A nanobody against a Eubacteriales cupin, replacement by replacement

The starting design is a 126-residue nanobody that lays its CDR3 along a strand of the target, with CDR1 and CDR2 covering the surface next to it. The target is a cupin type-2 domain-containing protein from Eubacteriales, possibly just one domain of it. All structures and binding outcomes here come from a structure prediction model, and none has been tested at the bench.

Target sequence: MEKINVNDITEIMKRKALFTEGTMDSGILFYEPGETMTPHKHSNLDEIFYVISGKGIITIDGKDISIKEKDVMLSPHDESHGFTNDGDEKLVILQIKNTFVK

Starting nanobody: QVQLQESGGGLVQAGGSLRLSCAASERTLDNAWFGWFRQGPGKEREFAAAIFWLTGGAYYADSVKGRFTISRDNDKNTVYLQMNSLKPDDTAVYYCAATGPGGFISARRPESYAYWGQGTQVTVSS

Computed backbone of the complex, before any changes:
């Protein structure tokens, strides 16, 4: 068993890798106010996002949706997604990816 | 291709106000930031303000916070910078800019902006 508390992450970084096991990978995404990851997609993996803290926008296949603390999102393969922090607090998101082979 | 055109610059006394406009040639970059940057005499270009087009969420440099207000008019594809309580140190060429597609964007960084206007001069006399 491995455990980390997100509040213990002190590095200034955009993504902190957490755990990798088999086809599963996890990380923490950090967006300061005024930052955007423009939409992108994956052909070979599905993603779950959980908003740990903050608020912002997720862009899904050209549709923009408000997100806030405790929102959980599924982004399946071939669905475009991006994130924007248009607020005044840090946006912190748990990312879980599962890669599959066709 | 997006073309940006600034207007509204001029000469104003300290304590006065100006409103800058930035008209965009194409409708809507909904997931784009629009920013105002400025370059004073003998200085490097610096961030002043940015707005996320979709939501109107705005971000300001500390040096202008409380005095400048960025806004947008979706119908006119136009971004505004309302500048109040102007100081001689605000004298600069003001550039409007918009972020481009692809990758990671930081609204305060000029490197994130793909489209730039020609600039408009603002001069604040003492």
């Amino acid at each position: 068993m491995e455990k980390i508390n997100v509040n213990d992450i002190t590095e200034i970084m955009k993504r902190k890798a957490l755990f990798t096991e088999g086809t599963m990978d996890s990380g923490i995404l950090f967006y300061e106010p005024g930052e955007t990851m423009t939409p992108h997609k994956h052909s070979n993996l599905d993603e779950i996002f959980y908003v740990i803290s903050g608020k912002g926008i997720i862009t899904i296949d050209g549709k923009d949706i408000s997100i806030k603390e405790k929102d959980v999102m599924l982004s399946p393969h071939d669905e475009s997604h991006g994130f924007t922090n248009d607020g005044d607090e840090k946006l912190v998101i748990l990312q879980i990816k599962n890669t599959f082979v066709k | 291709q997006v073309q940006l055109q600034e207007s509204g610059g001029g000469l104003v006394q300290a304590g006065g106000s100006l409103r800058l406009s930035c008209a965009a040639s194409e409708r809507t970059l909904d997931n784009a930031w629009f920013g105002w940057f400025r370059q004073g005499p003998g200085k490097e270009r610096e961030f002043a303000a940015a707005i996320f087009w979709l939501t109107g969420g705005a971000y300001y440099a500390d040096s202008v916070k409380g005095r400048f207000t960025i806004s947008r008019d979706n119908d006119k594809n136009t971004v505004y910078l309302q500048m109040n309580s102007l100081k001689p140190d605000d004298t600069a060429v003001y550039y409007c800019a918009a972020t481009g597609p692809g990758g990671f964007i930081s609204a305060r960084r000029p490197e994130s902006y793909a489209y730039w206007g020609q600039g408009t001069q603002v001069t604040v006399s003492s």

Numbering runs sequentially along each chain, with no antibody scheme. In CDR3, the binder's Gly103, Ile105 and Ala107 form backbone-to-backbone hydrogen bonds with the target's Thr38, Thr36 and Gly34 respectively, and Gly102 also bonds to Thr38. The binder's Phe104 lies against the target's Lys14, Tyr31, Glu35 and Met37. Trp33 of CDR1 touches the target's Gly34, Thr84 and Asp86 and hydrogen-bonds to Thr36. In CDR2, Phe52, Leu54, Thr55 and Tyr59 between them cover the target's Pro33, Ile57, Asp64, Thr84 and Asp86.

Each round makes replacements in the incumbent, meaning the leading design at that point, and is judged against it.

1. Thr55 to Arg, in CDR2, is predicted to strengthen binding greatly. The threonine touches the target's Ile57 and Asp86 and hydrogen-bonds to the latter. Arginine keeps the Ile57 contact, forms a salt bridge with Asp86, and reaches the target's Ser66 and Gly56 backbone with hydrogen bonds. The binder's Phe52 also gains contact with the target's Ile57, and Tyr59 with Asp86. A long, positive side chain seems well suited to this polar, acidic patch. This variant becomes the incumbent.

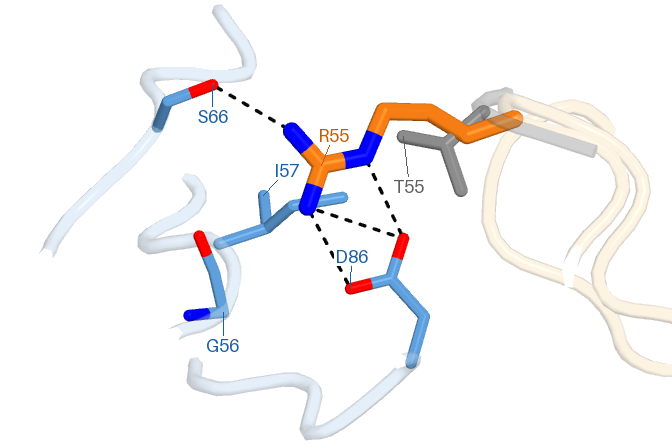
Thr55 to Arg, with the old side chain in gray, the new one in orange and the target's Gly56, Ile57, Ser66 and Asp86 in blue. Only one of the repeated predictions is pictured each time, with dashes for its possible hydrogen bonds; only those that persist from model to model count as bonds in the text.

2. Ala58 to Ser, also in CDR2, is expected to leave affinity about where it is. Neither side chain has a consistent contact with the target, so the added hydroxyl presumably has little to offer. The binder's Arg108 picks up a hydrogen bond to the backbone of the target's Pro33, without evident benefit. Ala58 stays.

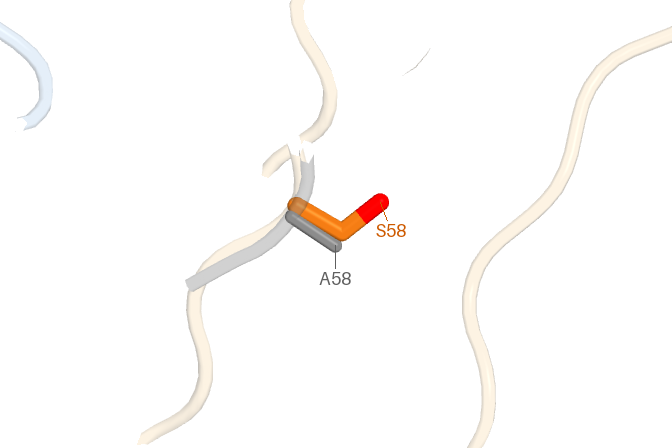
Ala58 to Ser, with no target residue near enough to draw.

3. With Phe104 to Thr in CDR3, the nanobody is far less likely to bind, by the model. The phenyl ring normally rests among the target's Tyr31, Met37, Lys14 and Glu35, which offer an aromatic ring, a greasy side chain and the hydrocarbon stems of charged ones. The threonine variant cannot be placed reliably on the target. Threonine is probably too small to cover that surface, and the incumbent stands.

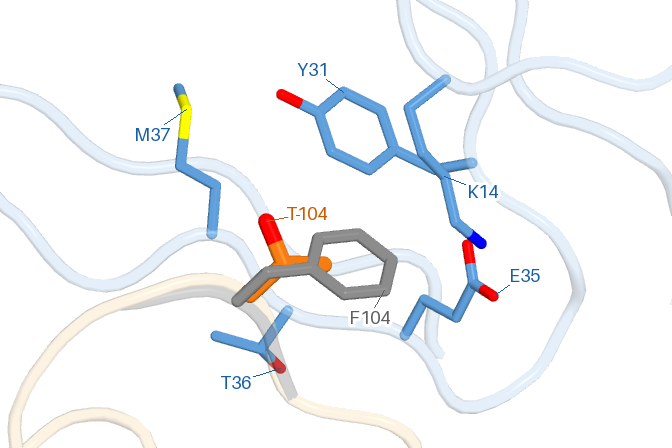
Phe104 to Thr, shown with the target's Lys14, Tyr31, Glu35, Thr36 and Met37.

4. Ile105 to Arg, the next position along, is expected to reduce affinity sharply. In the incumbent, isoleucine bonds backbone to backbone with the target's Thr36 and leans on both Thr36 and Thr38. Arginine preserves the backbone bond but loses that packing, and the binder's Tyr59 loses its packing against the target's Gly87. A compact, branched side chain likely fits these threonines better than a flexible, charged one. Ile105 is retained.

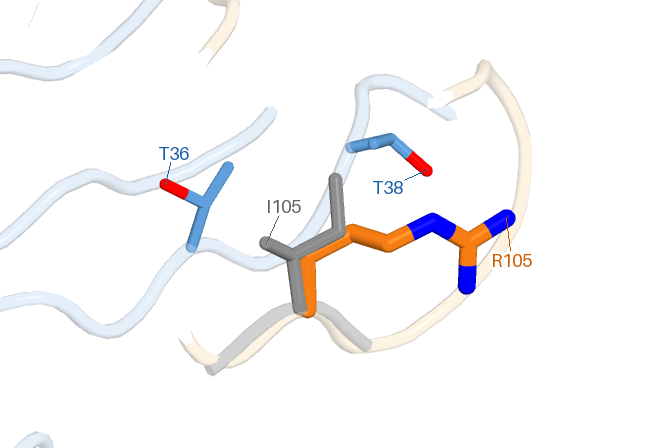
Ile105 to Arg beside the target's Thr36 and Thr38.

5. Trp33 to Ile, Tyr59 to Lys and Phe104 to Leu together give what is expected to be a much weaker binder. The model finds no convincing arrangement for the complex. Each CDR gives up an aromatic ring, including that of Tyr59, which in the incumbent lies over the target's Pro33, Gly34, Asp86 and Gly87 and hydrogen-bonds to the backbone of the last two. The blame cannot be divided among the replacements, and none is kept.

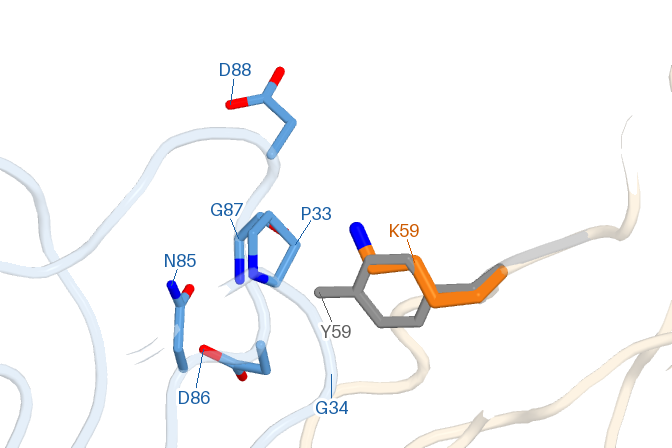
Tyr59 to Lys, with the variant laid onto the earlier design's pose near the target's Pro33, Gly34, Asn85, Asp86, Gly87 and Asp88.

6. Phe104 to Ser is predicted to weaken binding severely. Where the ring sits firmly against the target's Lys14, Tyr31, Glu35 and Met37, serine only grazes Lys14, Thr36 and Met37. The binder's Trp33 also loses touch with the target's Asp86. As with threonine, a small polar group appears to leave the site mostly uncovered. The incumbent is unchanged.

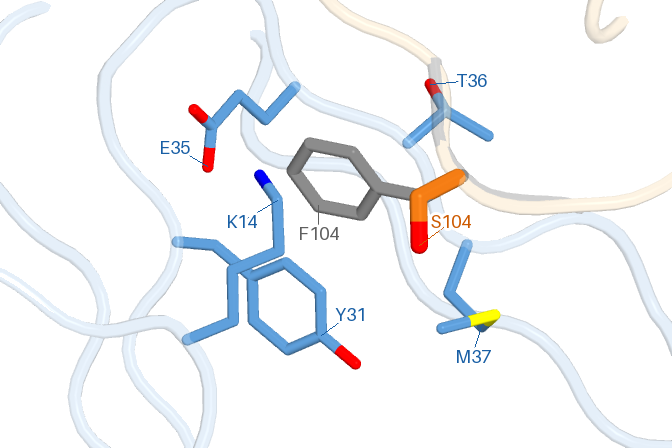
Phe104 to Ser among the target's Lys14, Tyr31, Glu35, Thr36 and Met37.

7. Phe104 to Ile makes the design much less likely to bind, by the model. Isoleucine holds on to the target's Met37 but no longer reaches Lys14, Tyr31 or Glu35. This suggests that being hydrophobic is not enough here, and that the length and flat face of the ring matter too. Phe104 remains.

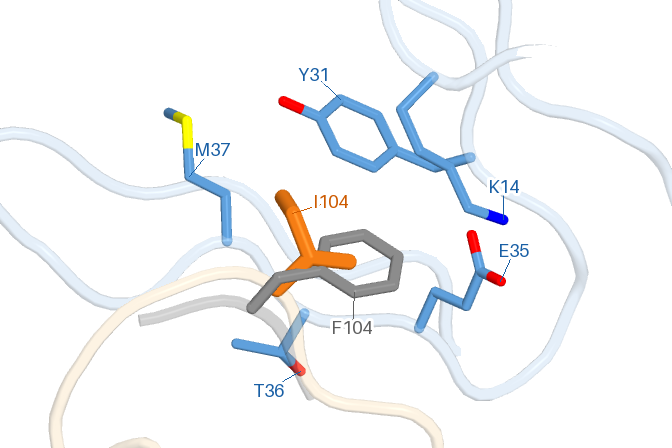
Phe104 to Ile, with the target's Lys14, Tyr31, Glu35, Thr36 and Met37 drawn.

8. For Trp33 to Tyr, in CDR1, the model predicts essentially unchanged binding. Tyrosine keeps the contact with the target's Gly34 and the hydrogen bond to Thr36. It gives up tryptophan's contacts with Thr84 and Asp86, but adds hydrogen bonds to the backbone of Gly34 and Glu35. The binder's Tyr59 also stops resting on the target's Gly87. Gains and losses seem to cancel, as if either hydrogen-bonding aromatic will do. The incumbent keeps Trp33.

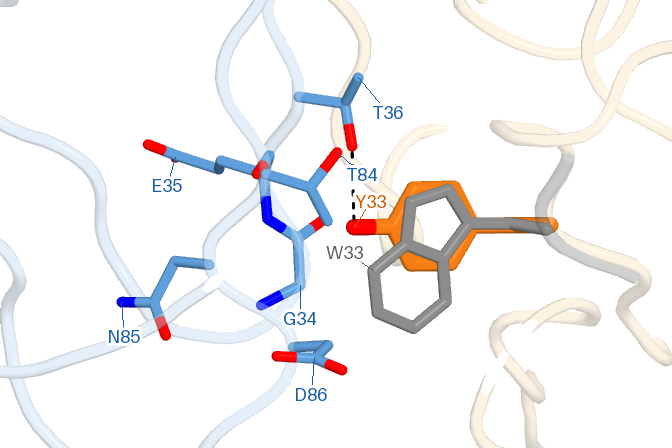
Trp33 to Tyr, next to the target's Gly34, Glu35, Thr36, Thr84, Asn85 and Asp86.

9. Leu54 to Arg in CDR2, with Ser106 to Asn and Arg109 to Asn in CDR3, is expected to enhance affinity. Leucine simply touches the target's Asp64, whereas arginine forms a salt bridge with it. Ser106 only brushes the target's Gly34 and Glu35, while asparagine settles against Glu35. Position 109 stays clear of the target either way.

Elsewhere, the binder's Arg108 gains a hydrogen bond to the target's Pro33 backbone, Trp33 and Phe52 lose contact with the target's Asp86, and Arg55 loses its bond to the target's Gly56. The new charge pairing is a plausible contributor, but no replacement is tested alone. All three pass into the new incumbent.

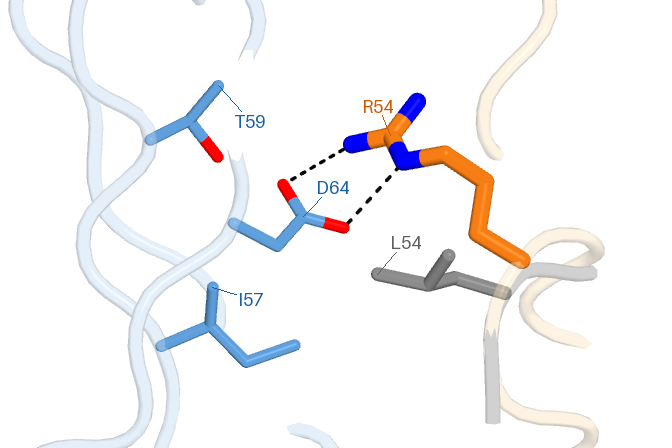
Leu54 to Arg, shown with the target's Ile57, Thr59 and Asp64.

10. Phe104 to Asp is expected to yield a far weaker binder. Of the ring's partners on the target, only Lys14 remains in contact, and no salt bridge appears. The binder's Trp33 regains the target's Asp86 and Arg54 bonds to the target's Gly62 backbone, but these do not compensate. Again the likely cause is the missing ring, perhaps compounded by a negative charge near the target's Glu35. The replacement is dropped.

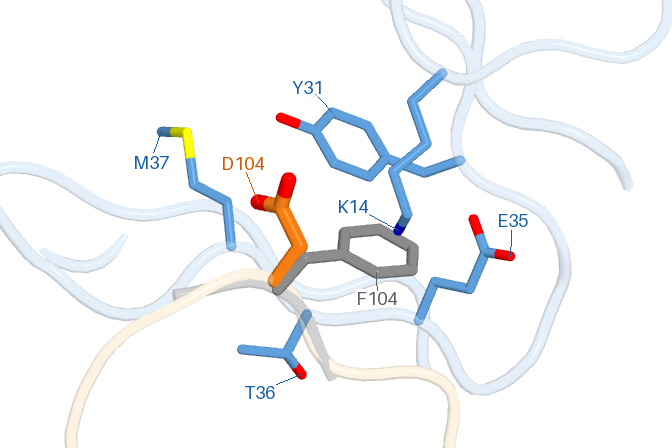
Phe104 to Asp amid the target's Lys14, Tyr31, Glu35, Thr36 and Met37.

11. Gly57 to Ala, in CDR2, makes the nanobody more likely to bind, by the model. Glycine hardly reaches the target's Asp86, while alanine's methyl group sits against it, and the other contacts hold. The methyl probably fills a small gap, and it may also make the loop less floppy. Ala57 joins the incumbent.

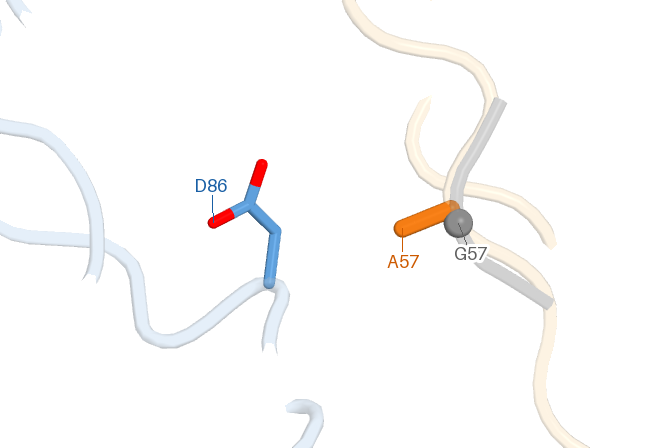
Gly57 to Ala beside the target's Asp86.

12. The combination of Tyr59 to Trp, Ile105 to Asp and Ala107 to Leu is predicted to weaken binding drastically. No dependable model of the complex emerges. In the incumbent, Tyr59 hydrogen-bonds to the target backbone from Asn85 to Gly87, Ile105 lies on the target's Thr36 and Thr38, and Ala107 sits close against its Gly34. Losing the hydroxyl, adding a charge or crowding Gly34 could each be responsible. None of these is carried forward.

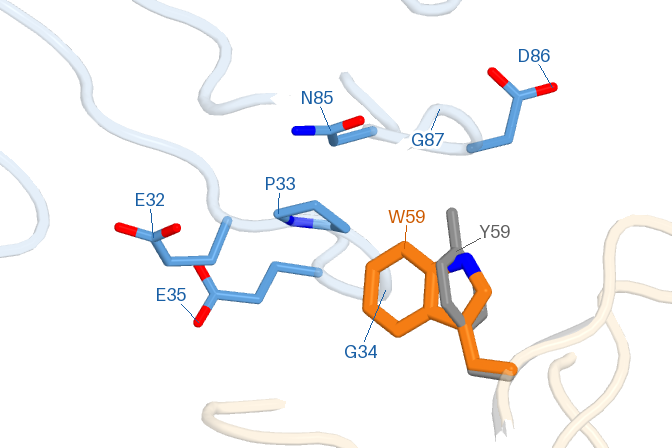
Tyr59 to Trp, with the variant overlaid on the earlier design's pose by the target's Glu32 to Glu35 and Asn85 to Gly87.

13. Ala57 to Trp is expected to reduce affinity by a wide margin. The indole keeps alanine's contact with the target's Asp86 and extends to its Ile57 and Thr84. However, the binder's Phe52 loses those same residues, and Arg54 loses its packing against the target's Asp64. Arg55 gains contact and a salt bridge with Asp64, and Asn106 a hydrogen bond to the target's Glu35, to no avail. The position seems to have room for a methyl, while a large ring displaces its neighbors. Ala57 stays.

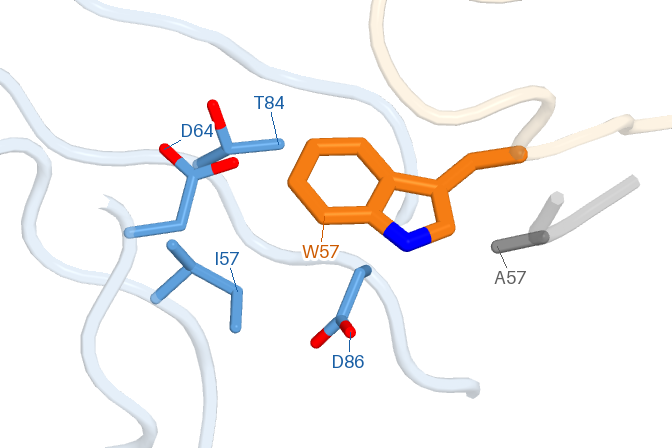
Ala57 to Trp, shown with the target's Ile57, Asp64, Thr84 and Asp86.

14. With Gly103 to Ala in CDR3, the design is expected to be a weaker binder. The backbone hydrogen bonds to the target's Thr38 survive, but the binder's Ile105 no longer rests against that threonine. The contacts explain this only partly, and the methyl may nudge the loop out of a shape that glycine adopts easily. The incumbent retains Gly103.

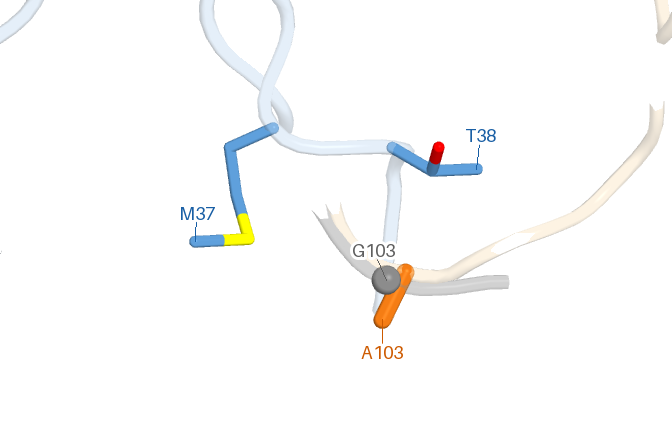
Gly103 to Ala next to the target's Met37 and Thr38.

15. Trp33 to Lys, Phe52 to Tyr and Ile105 to Tyr leave the nanobody far less likely to bind, by the model. Its position on the target becomes too uncertain to read contacts from. The replacements alter the residues that cover the target's Gly34 (Trp33), its Ile57 and Thr84 (Phe52), and its Thr36 and Thr38 (Ile105). Their effects cannot be separated, and the incumbent holds.

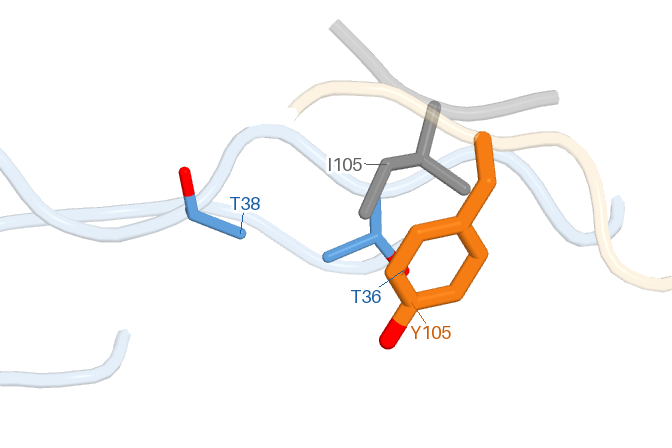
Ile105 to Tyr with the target's Thr36 and Thr38.

16. Arg55 to Ile, Tyr59 to Asn and Ile105 to Arg are together expected to reduce affinity heavily. The model cannot settle on how this variant docks. Isoleucine cannot make Arg55's hydrogen bond to the target's Ser66, and asparagine lacks Tyr59's ring. Ile105 to Arg alone does great harm to the prediction in round 4, so this result says little about the other two. All are discarded.

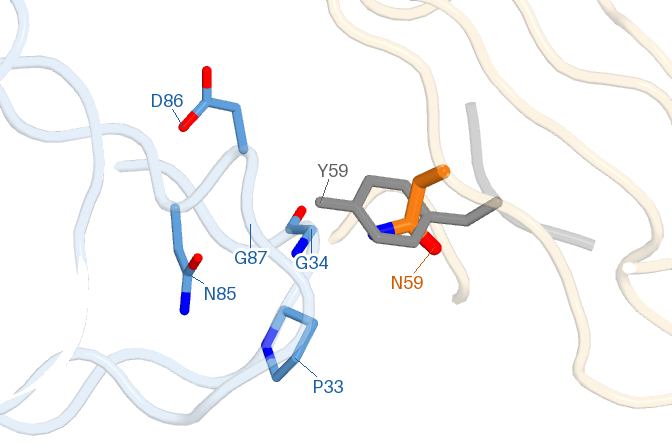
Tyr59 to Asn near the target's Pro33, Gly34, Asn85, Asp86 and Gly87.

17. Tyr59 to Ile, on its own, is predicted to weaken binding greatly. Tyrosine lies against the target's Pro33, Gly34 and Asp86 and hydrogen-bonds to the backbone of Asn85, Asp86 and Gly87. Isoleucine merely skims Pro33, Gly34 and Gly87. The binder's Arg108 loses its bond to the target's Pro33, while Trp33 gains contact with the target's Thr84. Tyrosine's reach and hydroxyl together appear to bridge these two stretches of the target, and it is kept.

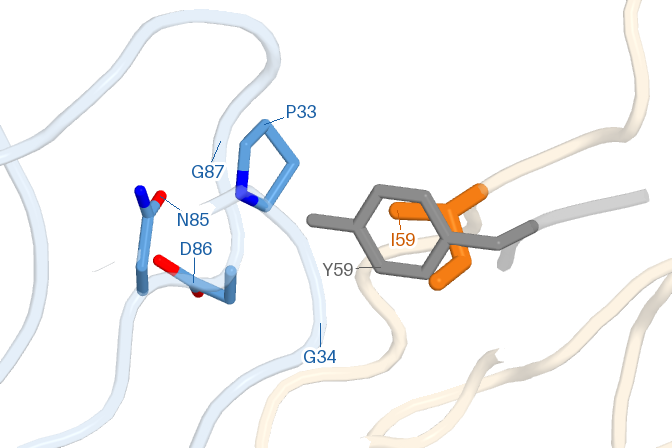
Tyr59 to Ile, shown with the target's Pro33, Gly34, Asn85, Asp86 and Gly87.

The best design overall is the incumbent from round 11, which carries Leu54 to Arg, Thr55 to Arg, Gly57 to Ala, Ser106 to Asn and Arg109 to Asn. It is expected to be a far stronger binder than the start, and the model is confident about its interface.

Final nanobody: QVQLQESGGGLVQAGGSLRLSCAASERTLDNAWFGWFRQGPGKEREFAAAIFWRRGAAYYADSVKGRFTISRDNDKNTVYLQMNSLKPDDTAVYYCAATGPGGFINARNPESYAYWGQGTQVTVSS

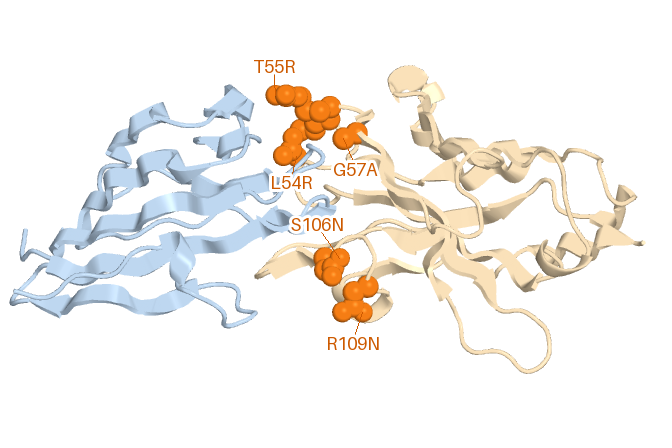
The whole final complex, with the target in pale blue, the binder in pale orange and the side chains that differ from the start as orange spheres.

For this target, the predictions favor a CDR3 that pairs its backbone with the target from Gly34 to Thr38. On the binder, that means glycine at 103, a phenylalanine ring at 104 for the target's Lys14, Tyr31, Glu35 and Met37, and a branched hydrophobic side chain like isoleucine at 105. They also favor tyrosine at binder position 59, bonding to the target's Asn85 to Gly87 backbone, and either tryptophan or tyrosine at 33.

In CDR2 they favor arginine at 55, which in the final design touches the target's Ile57 and bonds to Ser66, although its earlier salt bridge to Asp86 is gone. Alanine at 57 suits the space by the target's Asp86. Arginine at 54, facing the target's Asp64, and asparagine at 106, facing its Glu35, are supported only as part of a group. The predictions argue against small, aliphatic or charged substitutes for Phe104, arginine at 105, isoleucine at 59, a bulky ring at 57, and even a methyl at 103.